Client: The target is a bacterial microcompartment domain-containing protein. How does the starting minibinder sit on it?

Target sequence: MSQKDGAALGILTITPSEASIIAADIAVKAGDIKLGFLDRFSGSLVVIGEISSVESAVKQVTIGLERILHFSVTPAITYT

Starting binder: SPPGFLVVMVFVFADGRVEVVVMIFRPPDDDDEDPPSDEEIRRPIRRAKALLEEYASDDGIAELEKAGFTPEQLEALRRAAEELQ

Consultant: The binder's first strand pairs backbone to backbone with the target from A7 to T15, and its second strand follows the target from S72 to Y79. Side chains from these strands meet the target's helical residues, while the binder's helices cover target L9, I11, V46 and I48. Every structure and binding outcome here is a computed prediction, not a measurement.

Client: Take the start as the template. What about V to I at position 7 with Y to L at position 55? Binder V7 touches target L12 and V58; Y55 touches target V46 and hydrogen-bonds to the G36 backbone.

Consultant: The variant ranks lower. Binder I7 trades V58 for I14, and L55 meets target I11. Leucine cannot make tyrosine's hydrogen bond, which may matter, but either edit could be responsible.

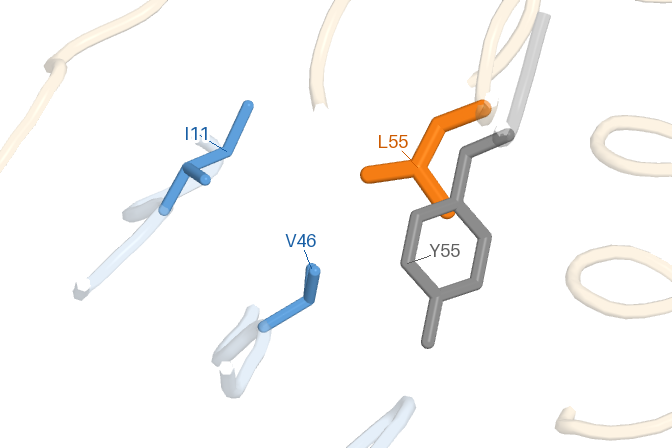
Y to L at position 55 near target I11 and V46, with the old side chain gray, the new orange and target residues blue. These views use one predicted model apiece and draw its polar contacts as dashes; the text goes by what most predictions agree on, which may be fewer bonds.

Client: And P to W at position 27? That loop proline only grazes target H70, F71 and S72.

Consultant: Predicted binding is essentially unchanged, so the template stays. Tryptophan reaches target T15, P16, L69 and F71, but extra contact here apparently adds little.

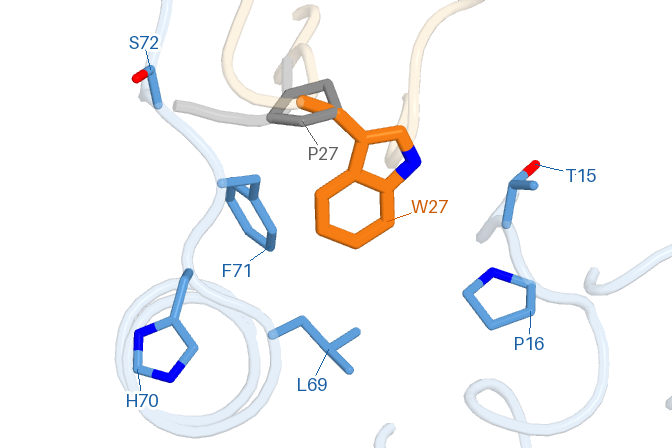
P to W at position 27, with target T15, P16, L69 and F71.

Client: L to M at position 64, where the second helix rests on target I48?

Consultant: It ranks about level and is not kept. Methionine only brushes I48, suggesting that close packing here is dispensable.

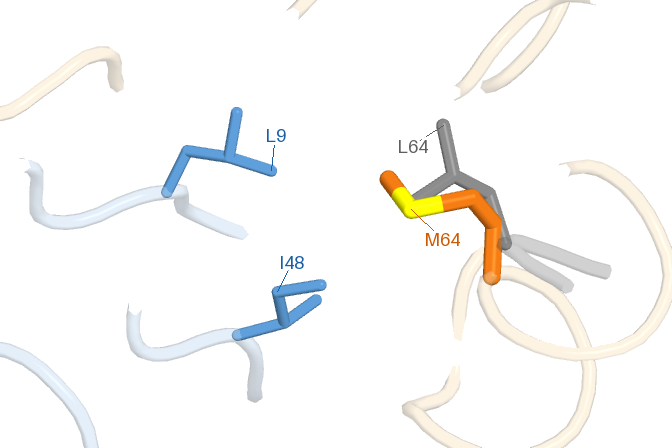
L to M at position 64, with target L9 and I48.

Client: Consider P to Y at position 2, P to G at position 3, F to P at position 25 and F to V at position 69. In order, the old residues graze target T15; touch F71; touch T62, F71 and V73; and touch A7, L9 and I48.

Consultant: Predicted binding is greatly reduced, with no reliable placement of the binder. Proline may disrupt the second strand, though no edit is isolated.

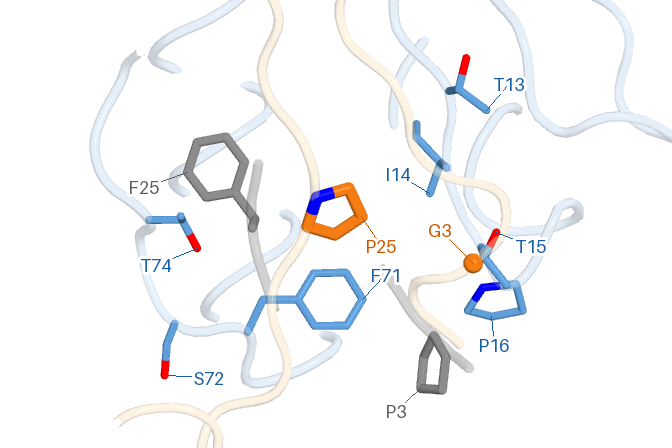
F to P at position 25 and P to G at position 3, overlaid on the earlier pose near target T15 and F71.

Client: What about P to V at position 3, V to Y at position 7, I to F at position 41 and L to W at position 51? These touch, respectively, target F71; L12 and V58; I77 and Y79; and I11.

Consultant: This ranks far worse, and its pose is uncertain. Three new aromatic side chains could overcrowd the interface.

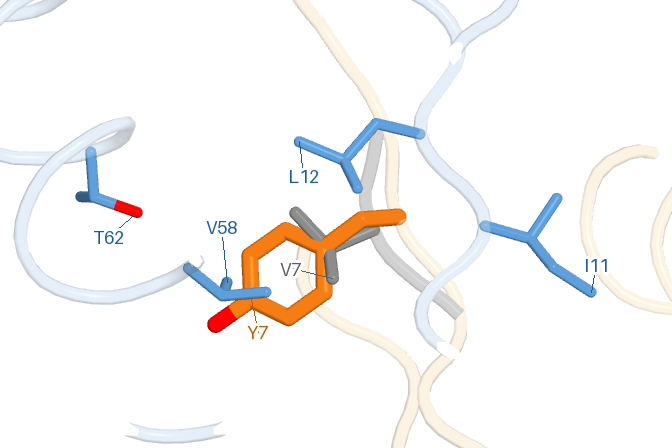
V to Y at position 7, with target L12 and V58.

Client: F to R at position 5? This first-strand ring nestles among target L12, I14, V61, T62, L65 and F71.

Consultant: That is expected to hurt. Arginine lies against target T15, P16 and F71 instead, probably because the largely hydrophobic pocket disfavors a charge.

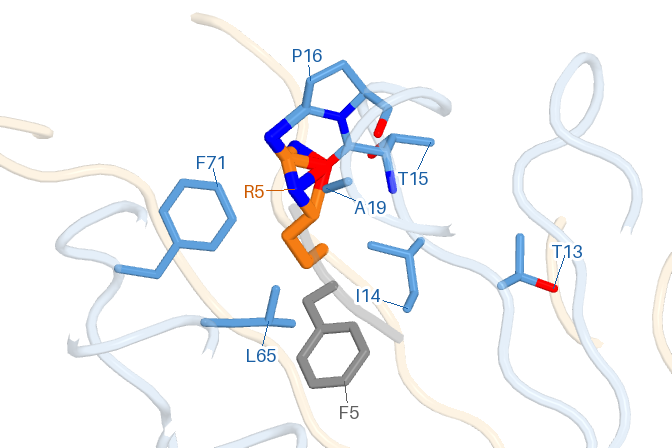
F to R at position 5, with target I14, P16, L65 and F71.

Client: P to L at position 44? This first-helix proline has no consistent contact with the target.

Consultant: The variant ranks far higher and becomes the template. Leucine packs against target T13 and I14 and makes a backbone hydrogen bond with T13, while binder R47 gains a hydrogen bond to target S44. Leucine likely supplies missing nonpolar contact, and removing proline may also steady the helix.

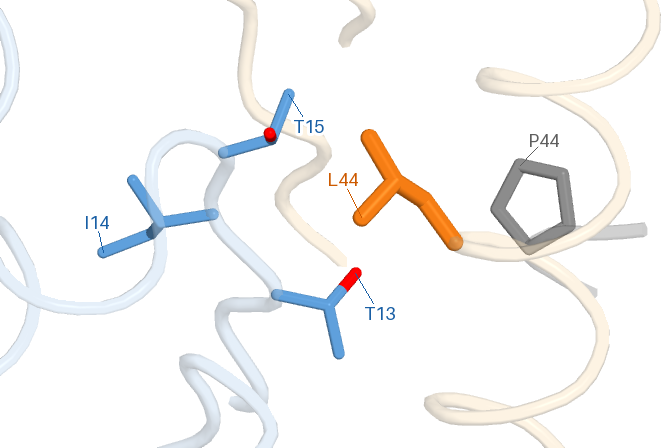
P to L at position 44, with target T13, I14 and T15.

Client: F to L at position 5 with A to G at position 48? Binder F5 now contacts target I14, T62 and L65; A48 skims target I11 and T13.

Consultant: Predicted binding is sharply reduced. Leucine touches target L12, I14 and F71 but misses T62 and L65, and glycine makes no lasting contact. A less filled pocket or a loosened helix could be responsible.

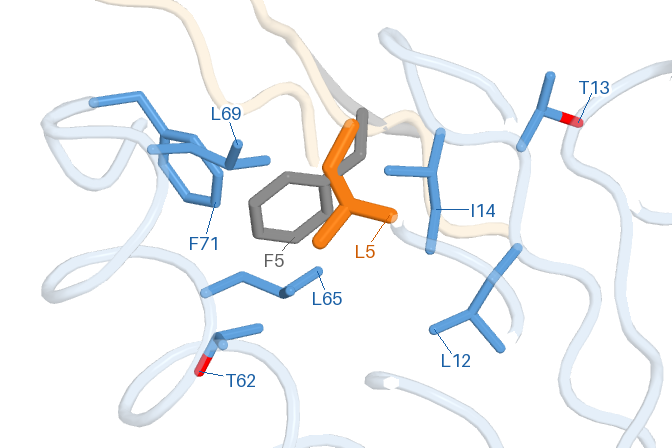
F to L at position 5, with target L12, I14, T62 and L65.

Client: P to I at position 2, which just brushes target T15?

Consultant: It ranks much lower. Isoleucine has no stable contact, and the contacts do not explain so large a drop.

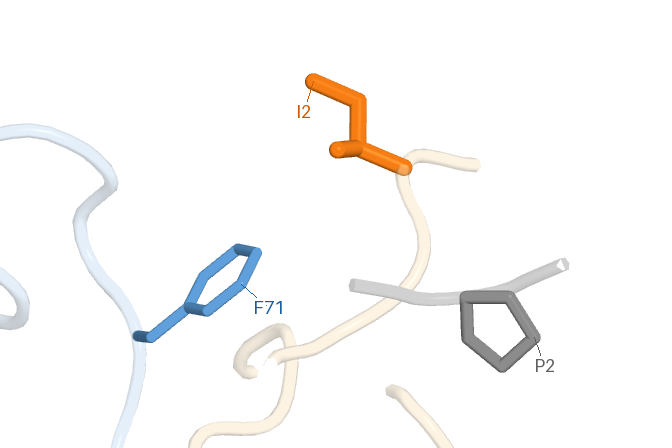
P to I at position 2, with target F71.

Client: V to Y at position 7 alone, where valine meets target L12 and V58?

Consultant: This is expected to hurt badly, and no dependable pose emerges. The space probably cannot hold a ring, which could also account for the earlier variant containing this edit.

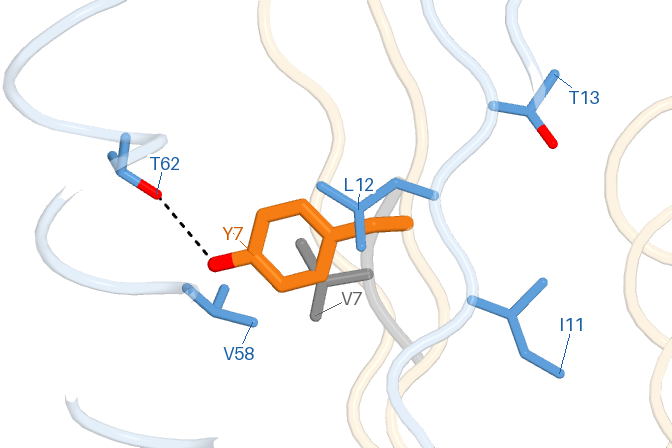
V to Y at position 7, with target L12, V58 and T62.

Client: L to V at position 6 with I to T at position 24? Binder L6 pairs with the target's T13 backbone; I24 has no steady contact in this template.

Consultant: Predicted binding is improved, and both edits enter the template. Valine keeps the pairing, threonine pairs with target T74, and binder F5 regains target L12. Both new residues favor strands, a possible reason, though their contributions cannot be separated.

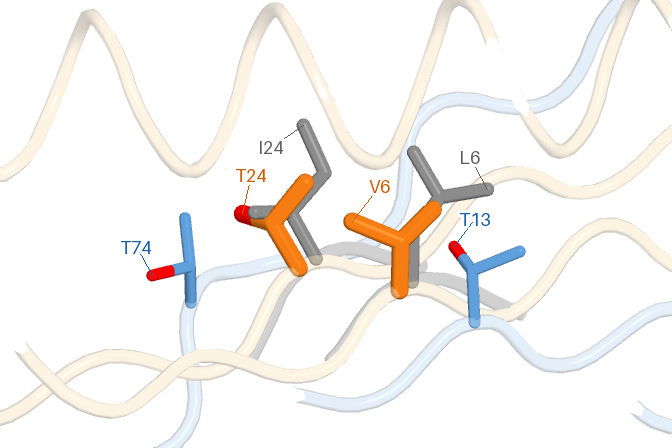
L to V at position 6 and I to T at position 24, with target T13 and T74.

Client: Consider L to W at position 52, Y to H at position 55, L to N at position 64 and F to L at position 69. In order, the old residues contact target I11; L9, G36, V46 and I48; I48; and A7 and A8.

Consultant: The set ranks far worse, without a trustworthy pose. Added bulk and polarity may spoil the cover over this hydrophobic face.

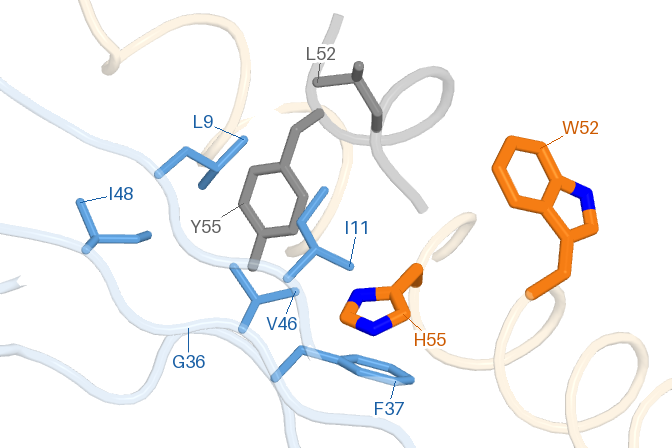
Y to H at position 55 and L to W at position 52, overlaid on the earlier pose near target I11, G36 and V46.

Client: F to V at position 5 with F to R at position 13? Binder F5 touches target L12, I14, V61, L65 and F71; F13 touches target I51.

Consultant: Predicted binding is much reduced. Arginine forms a salt bridge with target E55, but valine shifts toward target P16 and A19, and binder V6 pairs with target T15 instead of T13. That slipped pairing may outweigh the bridge.

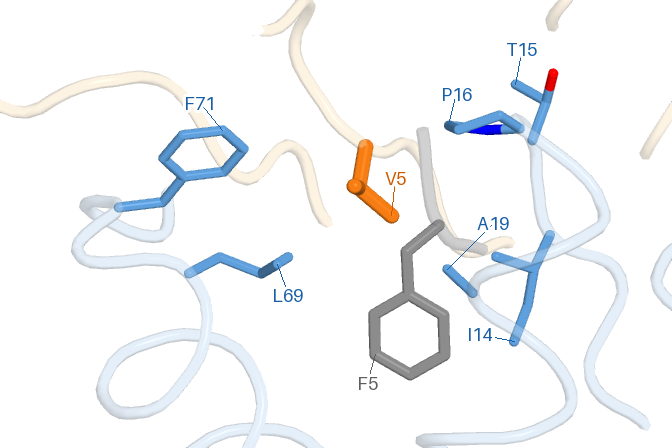
F to V at position 5, with target I14, P16, A19 and F71.

Client: A to P at position 14 with A to E at position 67? Binder A14 pairs with the target's D5 backbone; A67 grazes target I48.

Consultant: The pair ranks far lower. Glutamate forms a salt bridge with target K34, but proline, which has no backbone NH, loses D5 and touches target G6 and I51. The first strand slips again, a plausible cause.

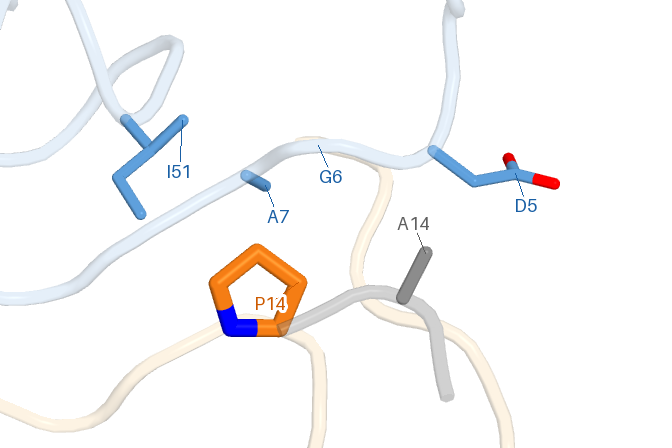
A to P at position 14, with target D5, G6 and I51.

Client: What about G to M at position 4, F to L at position 11, R to G at position 26 and A to E at position 67? Binder G4 and R26 pair with target T15 and S72, respectively; F11 touches target A8, I51 and E55; A67 grazes target I48.

Consultant: This ranks better, and all four join the template. Both pairings persist, methionine adds packing against T15, leucine retains only I51, and glutamate bridges to target K34. The added contacts may help, but no edit earns individual credit.

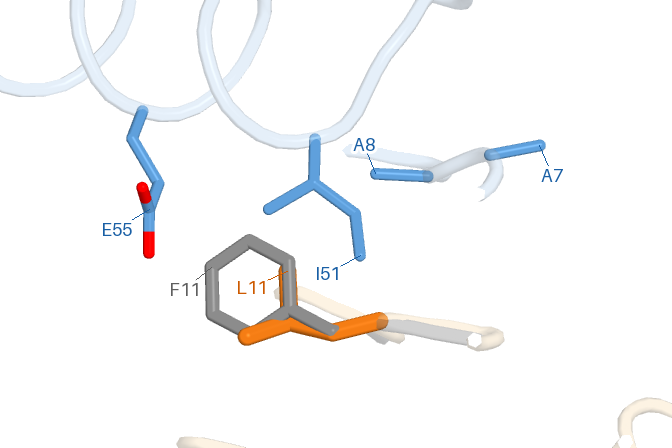
F to L at position 11, with target A8, I51 and E55.

Client: V to P at position 6, E to R at position 40, E to D at position 67 and Q to N at position 73? In order, the old residues pair with target T13; touch T15; contact K34 and I48; and skim Q3, G6 and A7.

Consultant: Together they are expected to hurt greatly. Aspartate keeps the salt bridge but loses I48, the pose shifts, and binder M4 loses target T15. Proline probably disturbs the strand, though the other edits may contribute.

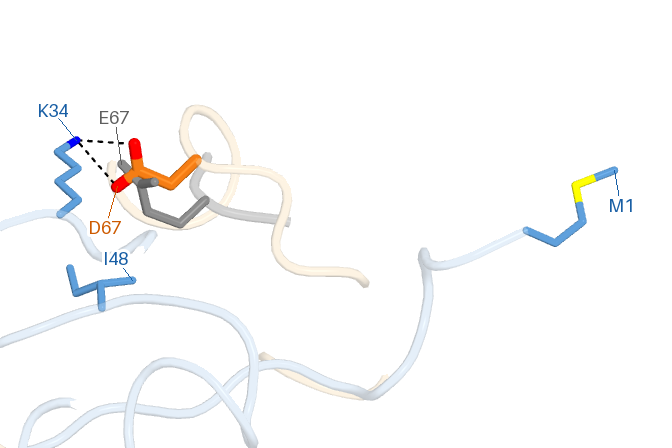
E to D at position 67, with target K34 and I48.

Client: P to S at position 3, M to Q at position 9, V to I at position 10 and T to V at position 24? In order, these touch target L69 and F71; touch E55 and V58; pair with L9; and graze T74.

Consultant: The variant ranks much worse. Binder V24 pairs with target T74, but serine barely reaches F71, glutamine moves to target L12, and isoleucine pairs with target I11. The strand again appears misaligned, with no single cause identifiable.

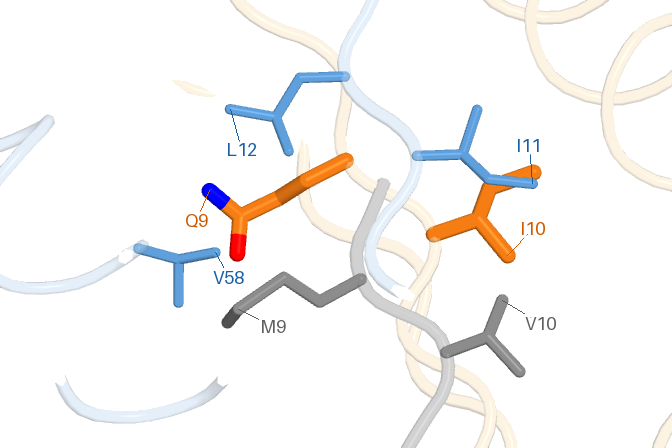
M to Q at position 9 and V to I at position 10, with target I11, L12 and V58.

Client: Which design ranks highest overall?

Consultant: The last template, with a confidently modelled interface and predicted binding far better than the start. It carries M4, V6, L11, T24, G26, L44 and E67.

Final binder: SPPMFVVVMVLVFADGRVEVVVMTFGPPDDDDEDPPSDEEIRRLIRRAKALLEEYASDDGIAELEKEGFTPEQLEALRRAAEELQ

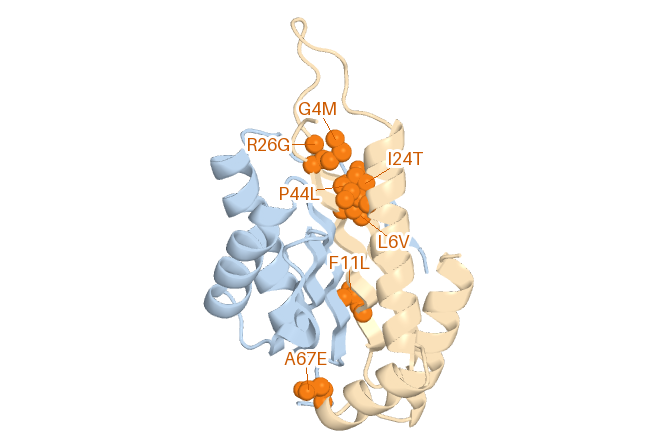
The final complex, target pale blue and binder pale orange, with changed side chains as orange spheres.

Client: What does this target want from a binder?

Consultant: The predictions favor two well-aligned strands, with binder positions 4, 6, 8, 10 and 12 pairing with target T15, T13, I11, L9 and A7, and positions 20, 22 and 26 with target Y79, I77 and S72. They favor phenylalanine at binder position 5 in the pocket by target L65 and F71, a small nonpolar residue at 7, and leucine at 44 against target T13 and I14, the clearest single gain.

Binder F25 near target F71, Y55 near target G36 and E67 facing target K34 belong to the best design, but their individual value is untested. The predictions argue against a charge at binder position 5, a ring at 7 and isoleucine at 2, and, less certainly, against proline in or beside the pairing strands.